The target was a putative Tir family protein from Ichthyocystis. Its binding site ran along an exposed strand edge, with a largely hydrophobic patch between helices at one end and several loops around it.

Target sequence: MNTMVDAKSLVVELGSLLKLPGLKLNEQGVASLIADKKFSVNLEHSSVDGVIHIYSKVMDLDGPVSDVICRKLMALNAYGNETSGASFAWDELHHEIILWRRVDLQVANAHYLMGVLELFLDQVERWRSRLERGLESLEEPRAHEGQGSHSSGPHPAAAQINAIRG

The starting design was a 67-residue minibinder with two strands and two helices: NNPSPFELVKSETMKRTFYAIDLNDEVVGAMIEARVKAEGEERKDDIIKEVHHSLLKQFLEEVEKLS

Co-folded model of the target and the binder:
Amino acid sequence: MNTMVDAKSLVVELGSLLKLPGLKLNEQGVASLIADKKFSVNLEHSSVDGVIHIYSKVMDLDGPVSDVICRKLMALNAYGNETSGASFAWDELHHEIILWRRVDLQVANAHYLMGVLELFLDQVERWRSRLERGLESLEEPRAHEGQGSHSSGPHPAAAQINAIRG
Amino acid sequence: NNPSPFELVKSETMKRTFYAIDLNDEVVGAMIEARVKAEGEERKDDIIKEVHHSLLKQFLEEVEKLS
Repeated sequence: MNTMVDAKSLVVELGSLLKLPGLKLNEQGVASLIADKKFSVNLEHSSVDGVIHIYSKVMDLDGPVSDVICRKLMALNAYGNETSGASFAWDELHHEIILWRRVDLQVANAHYLMGVLELFLDQVERWRSRLERGLESLEEPRAHEGQGSHSSGPHPAAAQINAIRG
Repeated sequence: NNPSPFELVKSETMKRTFYAIDLNDEVVGAMIEARVKAEGEERKDDIIKEVHHSLLKQFLEEVEKLS
């Protein structure tokens, strides 16, 4: 029988699995971790939505971001395919690009949350590494992403889309 | 100088080293209230985010110094 737990209990149980006694949501519904001395990660309860949001910085921004890069980030969010179900977001308050993922409390238990966290941290590490070279690294094609697209469409709309990308 | 708004708890699991922050609710609450007084109630949600973000930055710096 699947037992649904509340967010506070879930985070306490997660702490037990991570061997972090005392891990708990604070009064604002946030619990925070540092992984490998590099990755800060937050777990934030939204009681209104019945979820925990997991989120982490992947890049500091030190200036404007071009329209091309913004559109690339939007494309990377499609279905979460490039991020194992996480999404990029622009945190304007802190001038950062973050990854975030939500976890639905109706289906979660502590082992599930731990598994999601593990995959999430792998993606944070991957994208922090890729973005260390700068936002221009997002313009590198992937074999499957770019498969046939550069010459497969003779339509003006496809050419126009490519020009916007340049 | 002043009491730390957090404590460090270390663990190694999932092939990673974790440090958890245990926020001191009284200290953090005081930090939030002081900024709300200075900046206005309409800023409270953003101030909460800014305080937590600043504490995480400070926490990462402290963790880097420990080893």

None of the binders was made or assayed, so all structures and binding effects are predictions. Each variant was built on the best design so far, called the template, and compared with it. Mutations always refer to the binder.

At the start, the binder's second strand paired with the backbone of target Ser32, Ile34 and Asp36. Its first strand and the following loop lay around target Leu18 to Leu20, while its second helix reached from target Leu93 to Lys37.

Phe59Ala, in the second helix, was predicted to boost binding greatly and became the template. The phenylalanine had rested against target Ile34, which alanine only grazed. Binder Ala20 gained contact with target Leu23, and binder Leu60 with target Phe39, although binder Val9 left target Leu20 and binder His52 lost a hydrogen bond to target Asn26. The bulky ring may have kept the surrounding surfaces from settling together.

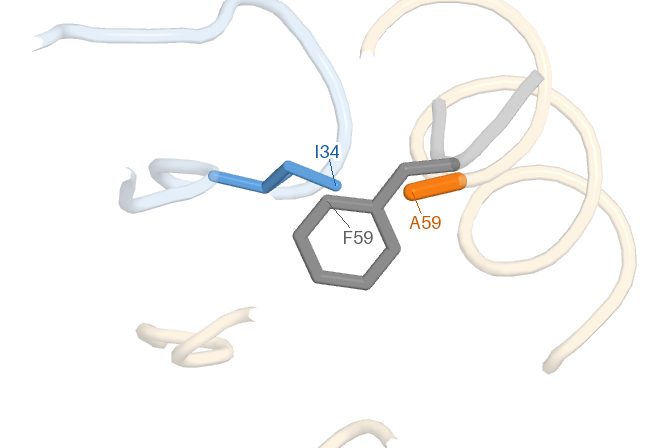
Phe59Ala beside target Ile34, with the old side chain in gray, the new one in orange and the target in blue. These views use one predicted model apiece and draw its polar contacts as dashes; the description keeps to bonds found in a majority of the models.

Thr17Ile, in the second strand, came out behind in the prediction and was dropped. Both residues made the same backbone hydrogen bonds to target Asp36, and binder His52 even regained its bond to target Asn26. The contacts did not explain the loss.

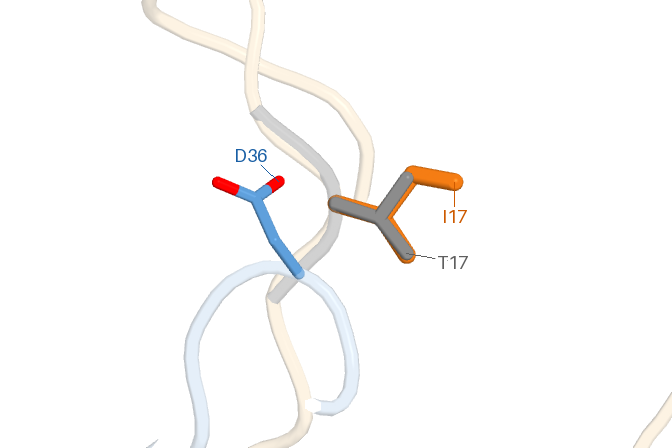
Thr17Ile next to target Asp36.

Val9Ser + Leu60Ile + Glu64Tyr left predicted binding about the same, and the template stayed. In the first strand, serine gave up most of valine's contact with target Pro21. In the second helix, Ile60 kept target Ile34 but exchanged Lys38 and Phe39 for Ser40, while Tyr64 leaned on target Lys37, which glutamate had hardly reached. Gains and losses may have cancelled.

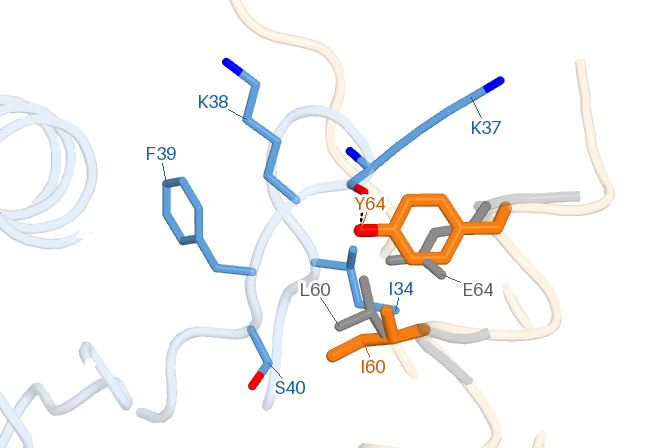
Leu60Ile and Glu64Tyr with target Ile34, Lys37, Lys38, Phe39 and Ser40.

The variant Met14Leu + Leu23Tyr was predicted to bind more tightly, and both mutations were carried forward. In the binder's loop, Leu14 met the same target residues as methionine: Leu18, Met114 and Glu118. At the end of the second strand, where leucine had only brushed target Asn26, Tyr23 lay against target Asn26 and Ser32 and hydrogen-bonded to the serine. A ring with a polar tip suits such a surface and may explain the gain, but neither mutation was tried alone.

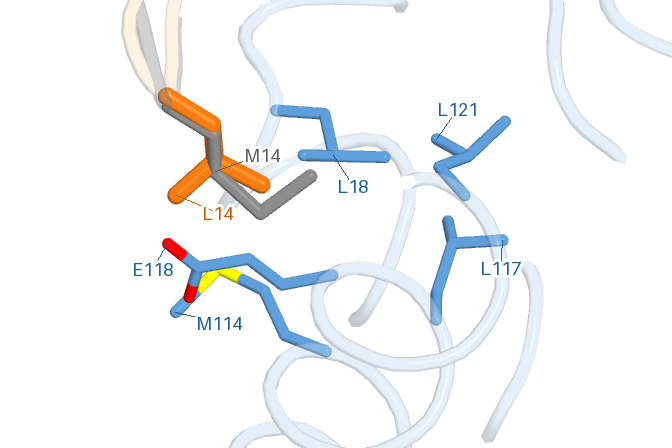
Met14Leu among target Leu18, Met114, Leu117, Glu118 and Leu121.

Arg16Tyr + Phe18Asp + Ala20Leu, all in the second strand, was predicted to diminish binding and was not kept. Binder Arg16 had formed salt bridges with target Asp36, Asp122 and Glu125, which a neutral tyrosine could not replace. Binder Phe18 had occupied the patch formed by target Leu20, Leu33, Ala35 and Leu121, whereas aspartate bonded to the target backbone at Asp36 and Lys37. The new leucine touched target Gly22 and Leu23, and binder Ser11 lost its hydrogen bonds to the target. Giving up both charge pairing and hydrophobic burial probably outweighed the new contacts.

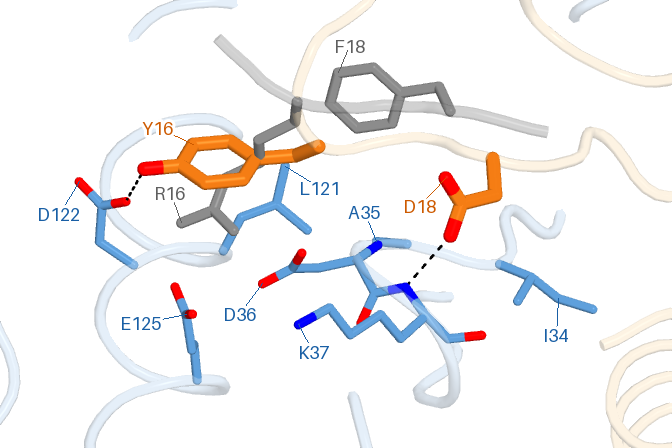
Arg16Tyr and Phe18Asp with target Ile34 to Lys37, Leu121, Asp122 and Glu125.

Val9Leu + Asp22His + His52Tyr came out far behind in the prediction and was discarded. In the template, Val9 touched target Pro21, Asp22 formed a salt bridge with target Lys24, and His52 sat against target Gln28 and Val30 while bonding to Asn26. The variant could not be placed reliably on the target, so its contacts were unknown and no single mutation could be blamed.

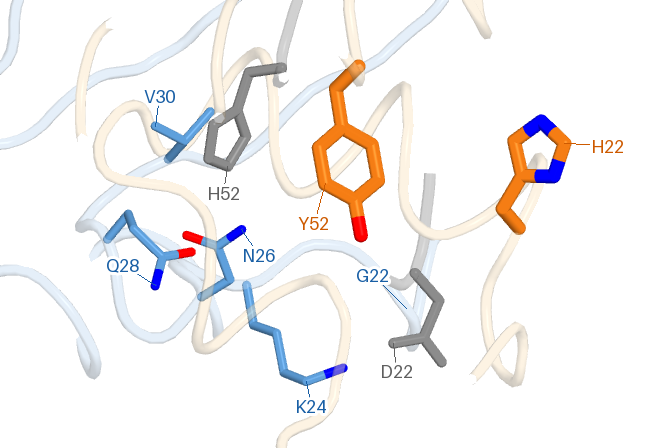
His52Tyr and Asp22His, laid onto the template's pose, near target Gly22, Lys24, Asn26, Gln28 and Val30.

With Arg16Tyr + Lys49Arg, the binder was predicted to bind more weakly, so the template stood. Tyr16 fitted against target Ala35, Asp36 and Leu121 and hydrogen-bonded to target Asp122 and Glu125, but the arginine's salt bridges were gone. New ones, from binder Arg49 to target Asp91 and binder Lys15 to target Asp122, did not compensate. Both variants carrying Arg16Tyr had fallen behind, suggesting that this acidic cluster prefers a positive partner at position 16.

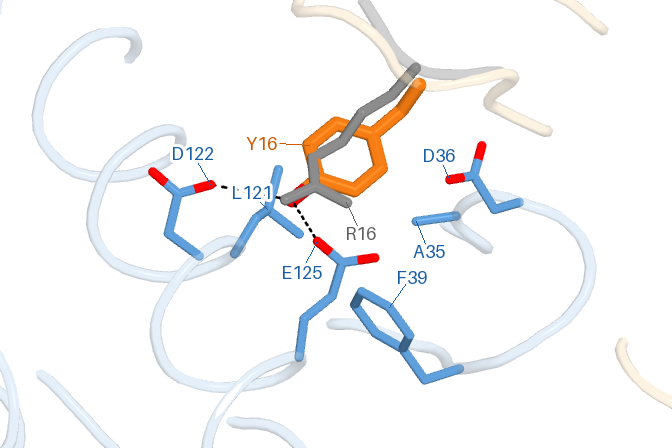
Arg16Tyr facing target Ala35, Asp36, Leu121, Asp122 and Glu125.

Lys49Ser made no appreciable difference to predicted binding and was not adopted. The lysine, on the second helix, had lain along target Leu93, and serine instead hydrogen-bonded to target His94. One modest contact seemed to substitute for another.

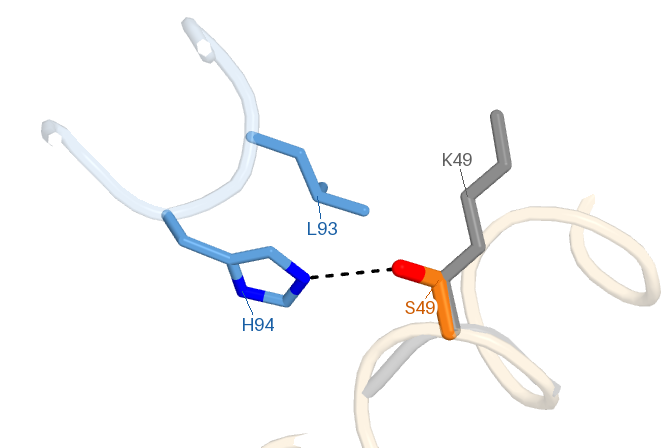
Lys49Ser beside target Leu93 and His94.

Tyr23Phe + His52Gln + Leu56Val came out level in the prediction, leaving the template unchanged. Phe23 kept the ring contacts with target Asn26 and Ser32 without the hydrogen bond, which suggested that the hydroxyl was dispensable. Gln52 preserved the bond to target Asn26 and the contact with Val30, while the shorter Val56 drew back from target Ser40.

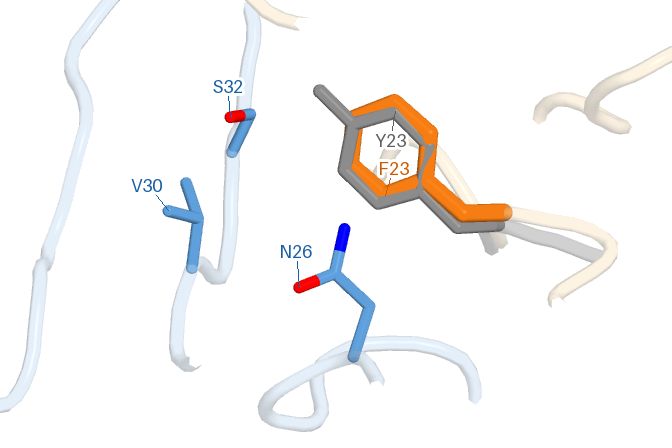
Tyr23Phe with target Asn26, Val30 and Ser32.

Ile21Tyr + His52Asn was predicted to diminish binding sharply and was rejected. Tyr21 retained the backbone pairing with target Ser32 but lost isoleucine's contacts with target Leu33 and Ile34. Asn52 made no bond to target Asn26, left Val30 and scarcely reached Gln28. Branched isoleucine suits a strand, and asparagine may be too short to do what histidine and glutamine did, so either mutation could have been costly.

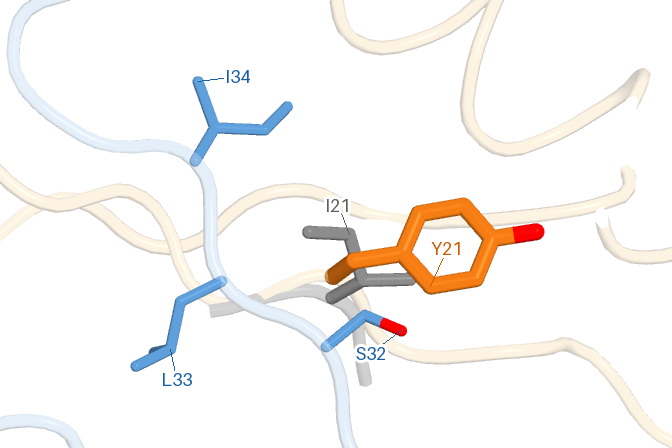
Ile21Tyr along target Ser32, Leu33 and Ile34.

Predicted binding held steady with Leu56Ala + Glu64Pro, which was not carried forward. Alanine surrendered most of the contact with target Ser40, and proline made no lasting contact where glutamate had skimmed target Lys37. Position 56 had now been shortened in two variants without evident cost. Proline usually disrupts helices, but was perhaps tolerated so near the chain's end.

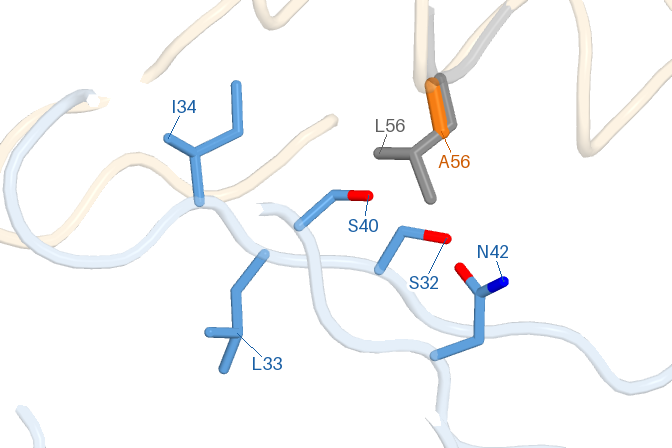
Leu56Ala near target Ser32, Ile34, Ser40 and Asn42.

The Leu14Ile variant was predicted to bind more weakly, and leucine stayed. Leucine had nestled against target Leu18, Met114 and Glu118, whereas isoleucine found no stable contact, and neighbouring binder Thr13 also lost target Leu18. Isoleucine branches closer to the backbone than leucine or methionine, which probably made it a poorer fit for this loop despite its similar hydrophobicity.

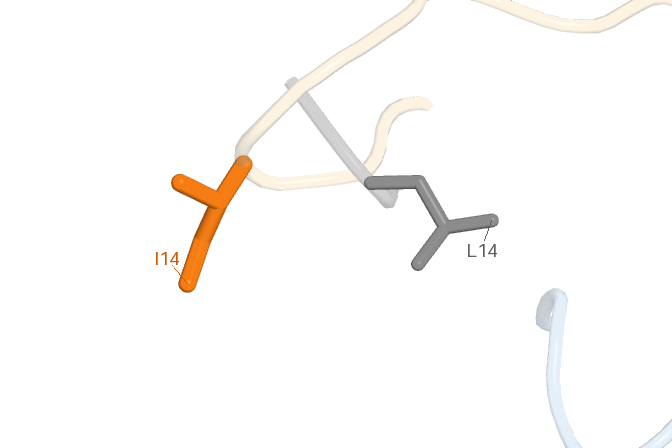
Leu14Ile, with the old binder laid onto the new pose and no target residue close enough to draw.

Phe18Leu + Asp22Ile + Glu64Gln came out ahead in the prediction and became the template. Binder Leu18 stayed in the hydrophobic patch, keeping target Leu20 and Ala35 and exchanging target Leu33 and Leu121 for target Leu18. Ile22 still touched target Gly22 but gave up the salt bridge to Lys24, which was evidently not essential. Gln64 settled against target Lys37 and hydrogen-bonded to its backbone, a role that suits an amide. The gain could not be assigned to any one mutation.

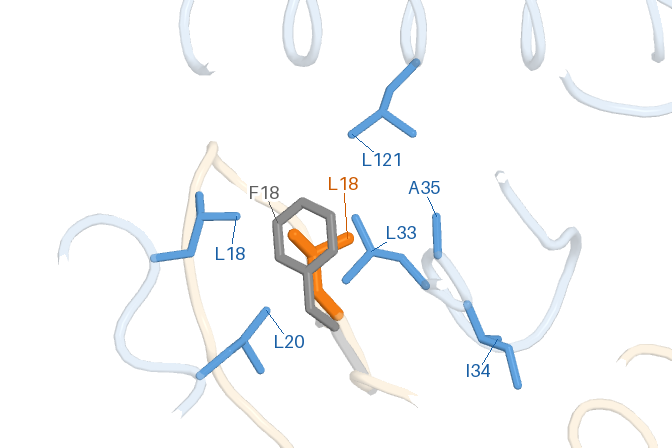
Phe18Leu among target Leu18, Leu20, Leu33, Ala35 and Leu121.

Lys49Ala was neutral in the prediction, and the template was retained. Alanine only skirted target Leu93 and His94, where lysine had rested on Leu93. Together with the serine variant, this implied that the long side chain contributed little.

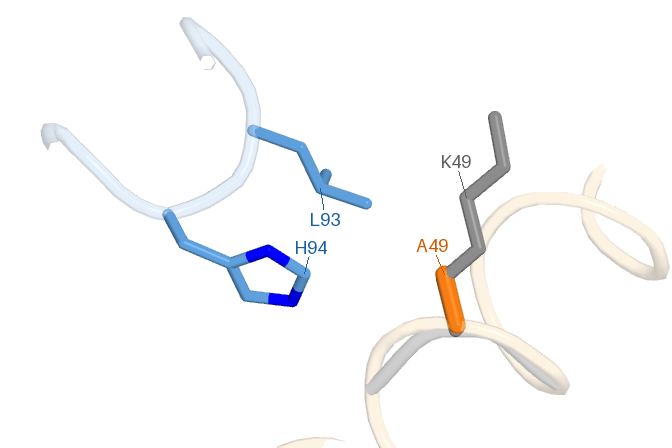
Lys49Ala beside target Leu93 and His94.

The variant Ser11Trp + Tyr23Leu was predicted to bind far more weakly and was set aside. Binder Ser11 had hydrogen-bonded to the backbone of target Leu18 and Lys19, a close approach that tryptophan would probably obstruct. Tyr23Leu removed the ring from target Asn26 and Ser32. No dependable bound arrangement emerged. Earlier designs had docked with leucine at position 23, making tryptophan the likelier cause, though it was not tried alone.

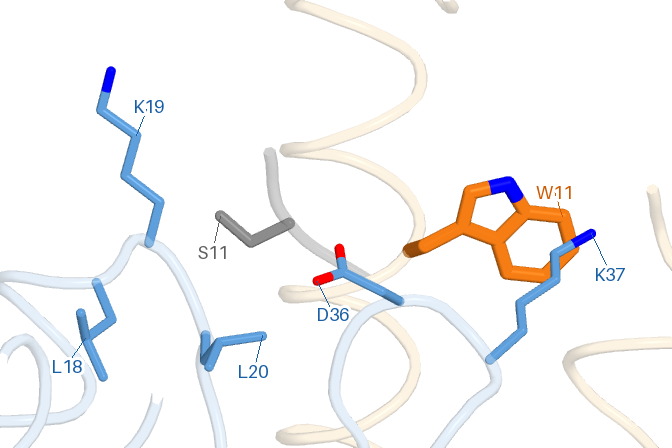
Ser11Trp, laid onto the template's pose, near target Leu18, Lys19, Leu20, Asp36 and Lys37.

Thr13Trp + His53Asn + Gln64Asn fell far behind in the prediction and was not kept. Trp13 touched target Leu18, as threonine had, but binder Ser11 lost its bond to target Lys19 and binder Leu18 lost target Leu20. On the second helix, Asn53 bonded to target His94 but lacked histidine's packing and its hydrogen bond to target Glu96. Asn64 kept only the bond to the backbone of target Lys37. The damage may have been spread over several sites.

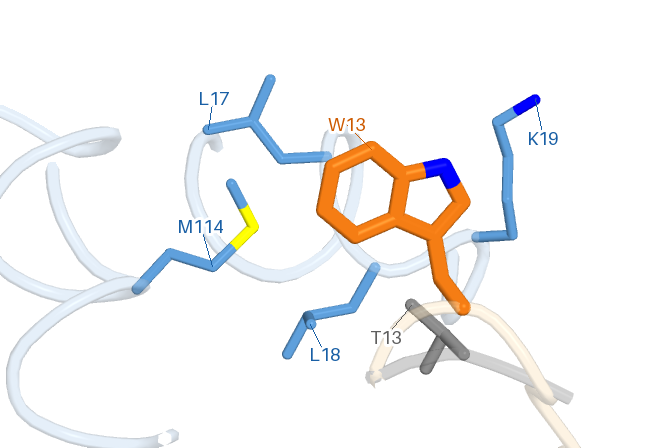
Thr13Trp with target Leu17, Leu18, Lys19 and Met114.

Ile32Tyr + Asp46Gln was predicted to bind about as well as the template, which remained in place. Tyr32, in the first helix, kept the contact with target Gln28, and Gln46 kept that with target Leu93. Binder His52 switched its hydrogen bond from target Asn26 to Asn42. Both mutated positions appeared to have room for a larger side chain.

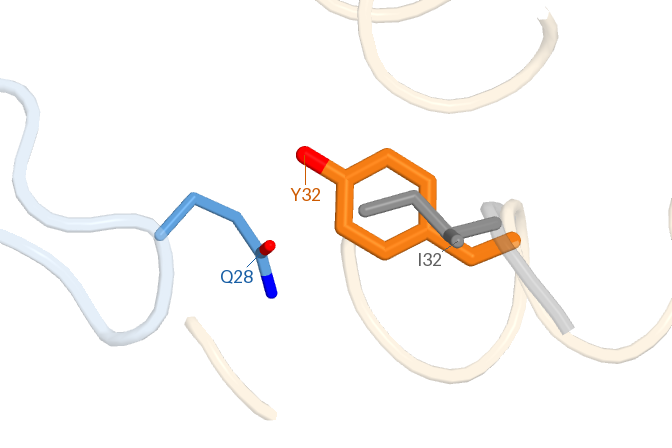
Ile32Tyr next to target Gln28.

Ile48Leu was predicted to diminish binding greatly and was dropped. Isoleucine, on the second helix, had touched target Gln28, and with leucine the binder's placement became uncertain. That contact hardly explained so large an effect, although the side chain's shape may also have mattered to the binder's own packing.

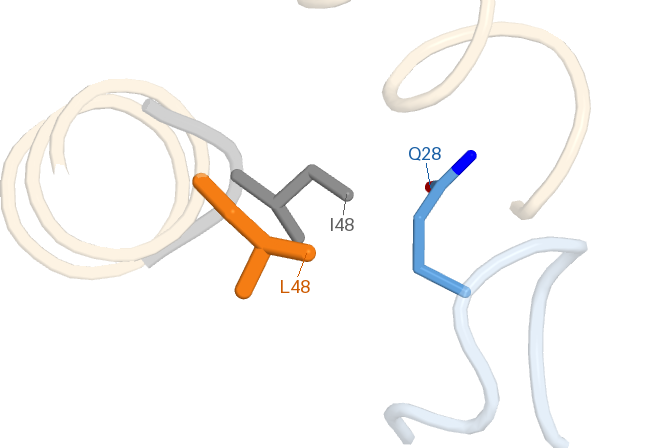
Ile48Leu, laid onto the template's pose, beside target Gln28.

The best design overall carried Met14Leu + Phe18Leu + Asp22Ile + Leu23Tyr + Phe59Ala + Glu64Gln. It came out far ahead of the start in the prediction, with a confidently modelled interface.

Final sequence: NNPSPFELVKSETLKRTLYAIIYNDEVVGAMIEARVKAEGEERKDDIIKEVHHSLLKQALEEVQKLS

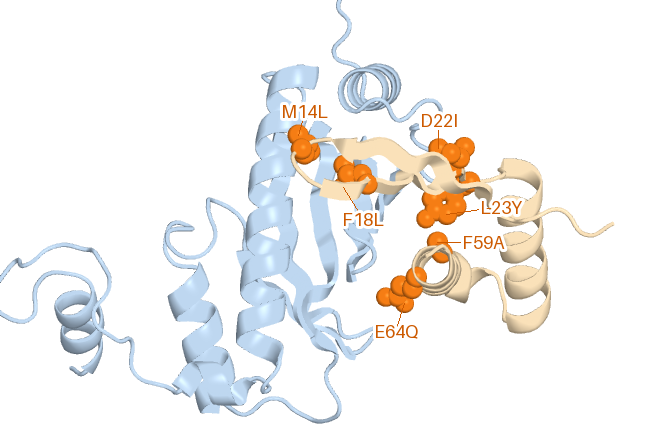
The final complex, with the target in pale blue, the binder in pale orange and side chains that differ from the start as orange spheres.

For this target, the predictions favored a binder strand paired with target Ser32, Ile34 and Asp36, with side chains matched to their surroundings. In the binder, that meant arginine at 16 for the acidic cluster, a hydrophobic residue such as leucine at 18, isoleucine at 21 and probably an aromatic ring at 23. Around this strand they favored a small hydrogen-bonding serine at 11, leucine at 14, a polar residue with the reach of histidine or glutamine at 52, histidine at 53 and perhaps glutamine at 64. Most of these preferences were inferred from combined mutations. The clearest single-mutation lessons were to use small alanine in place of phenylalanine at 59 and to keep isoleucine at 48, whereas positions 32, 46, 49 and 56 appeared permissive.

The predictions argued against losing the charge at binder position 16, placing an acid at 18, shortening 52 or 53 to asparagine, and introducing large aromatics at 11, 13, 21 or 52. They also disfavored isoleucine at 14 and 17, and showed that leucine and isoleucine should not be treated as interchangeable at this interface.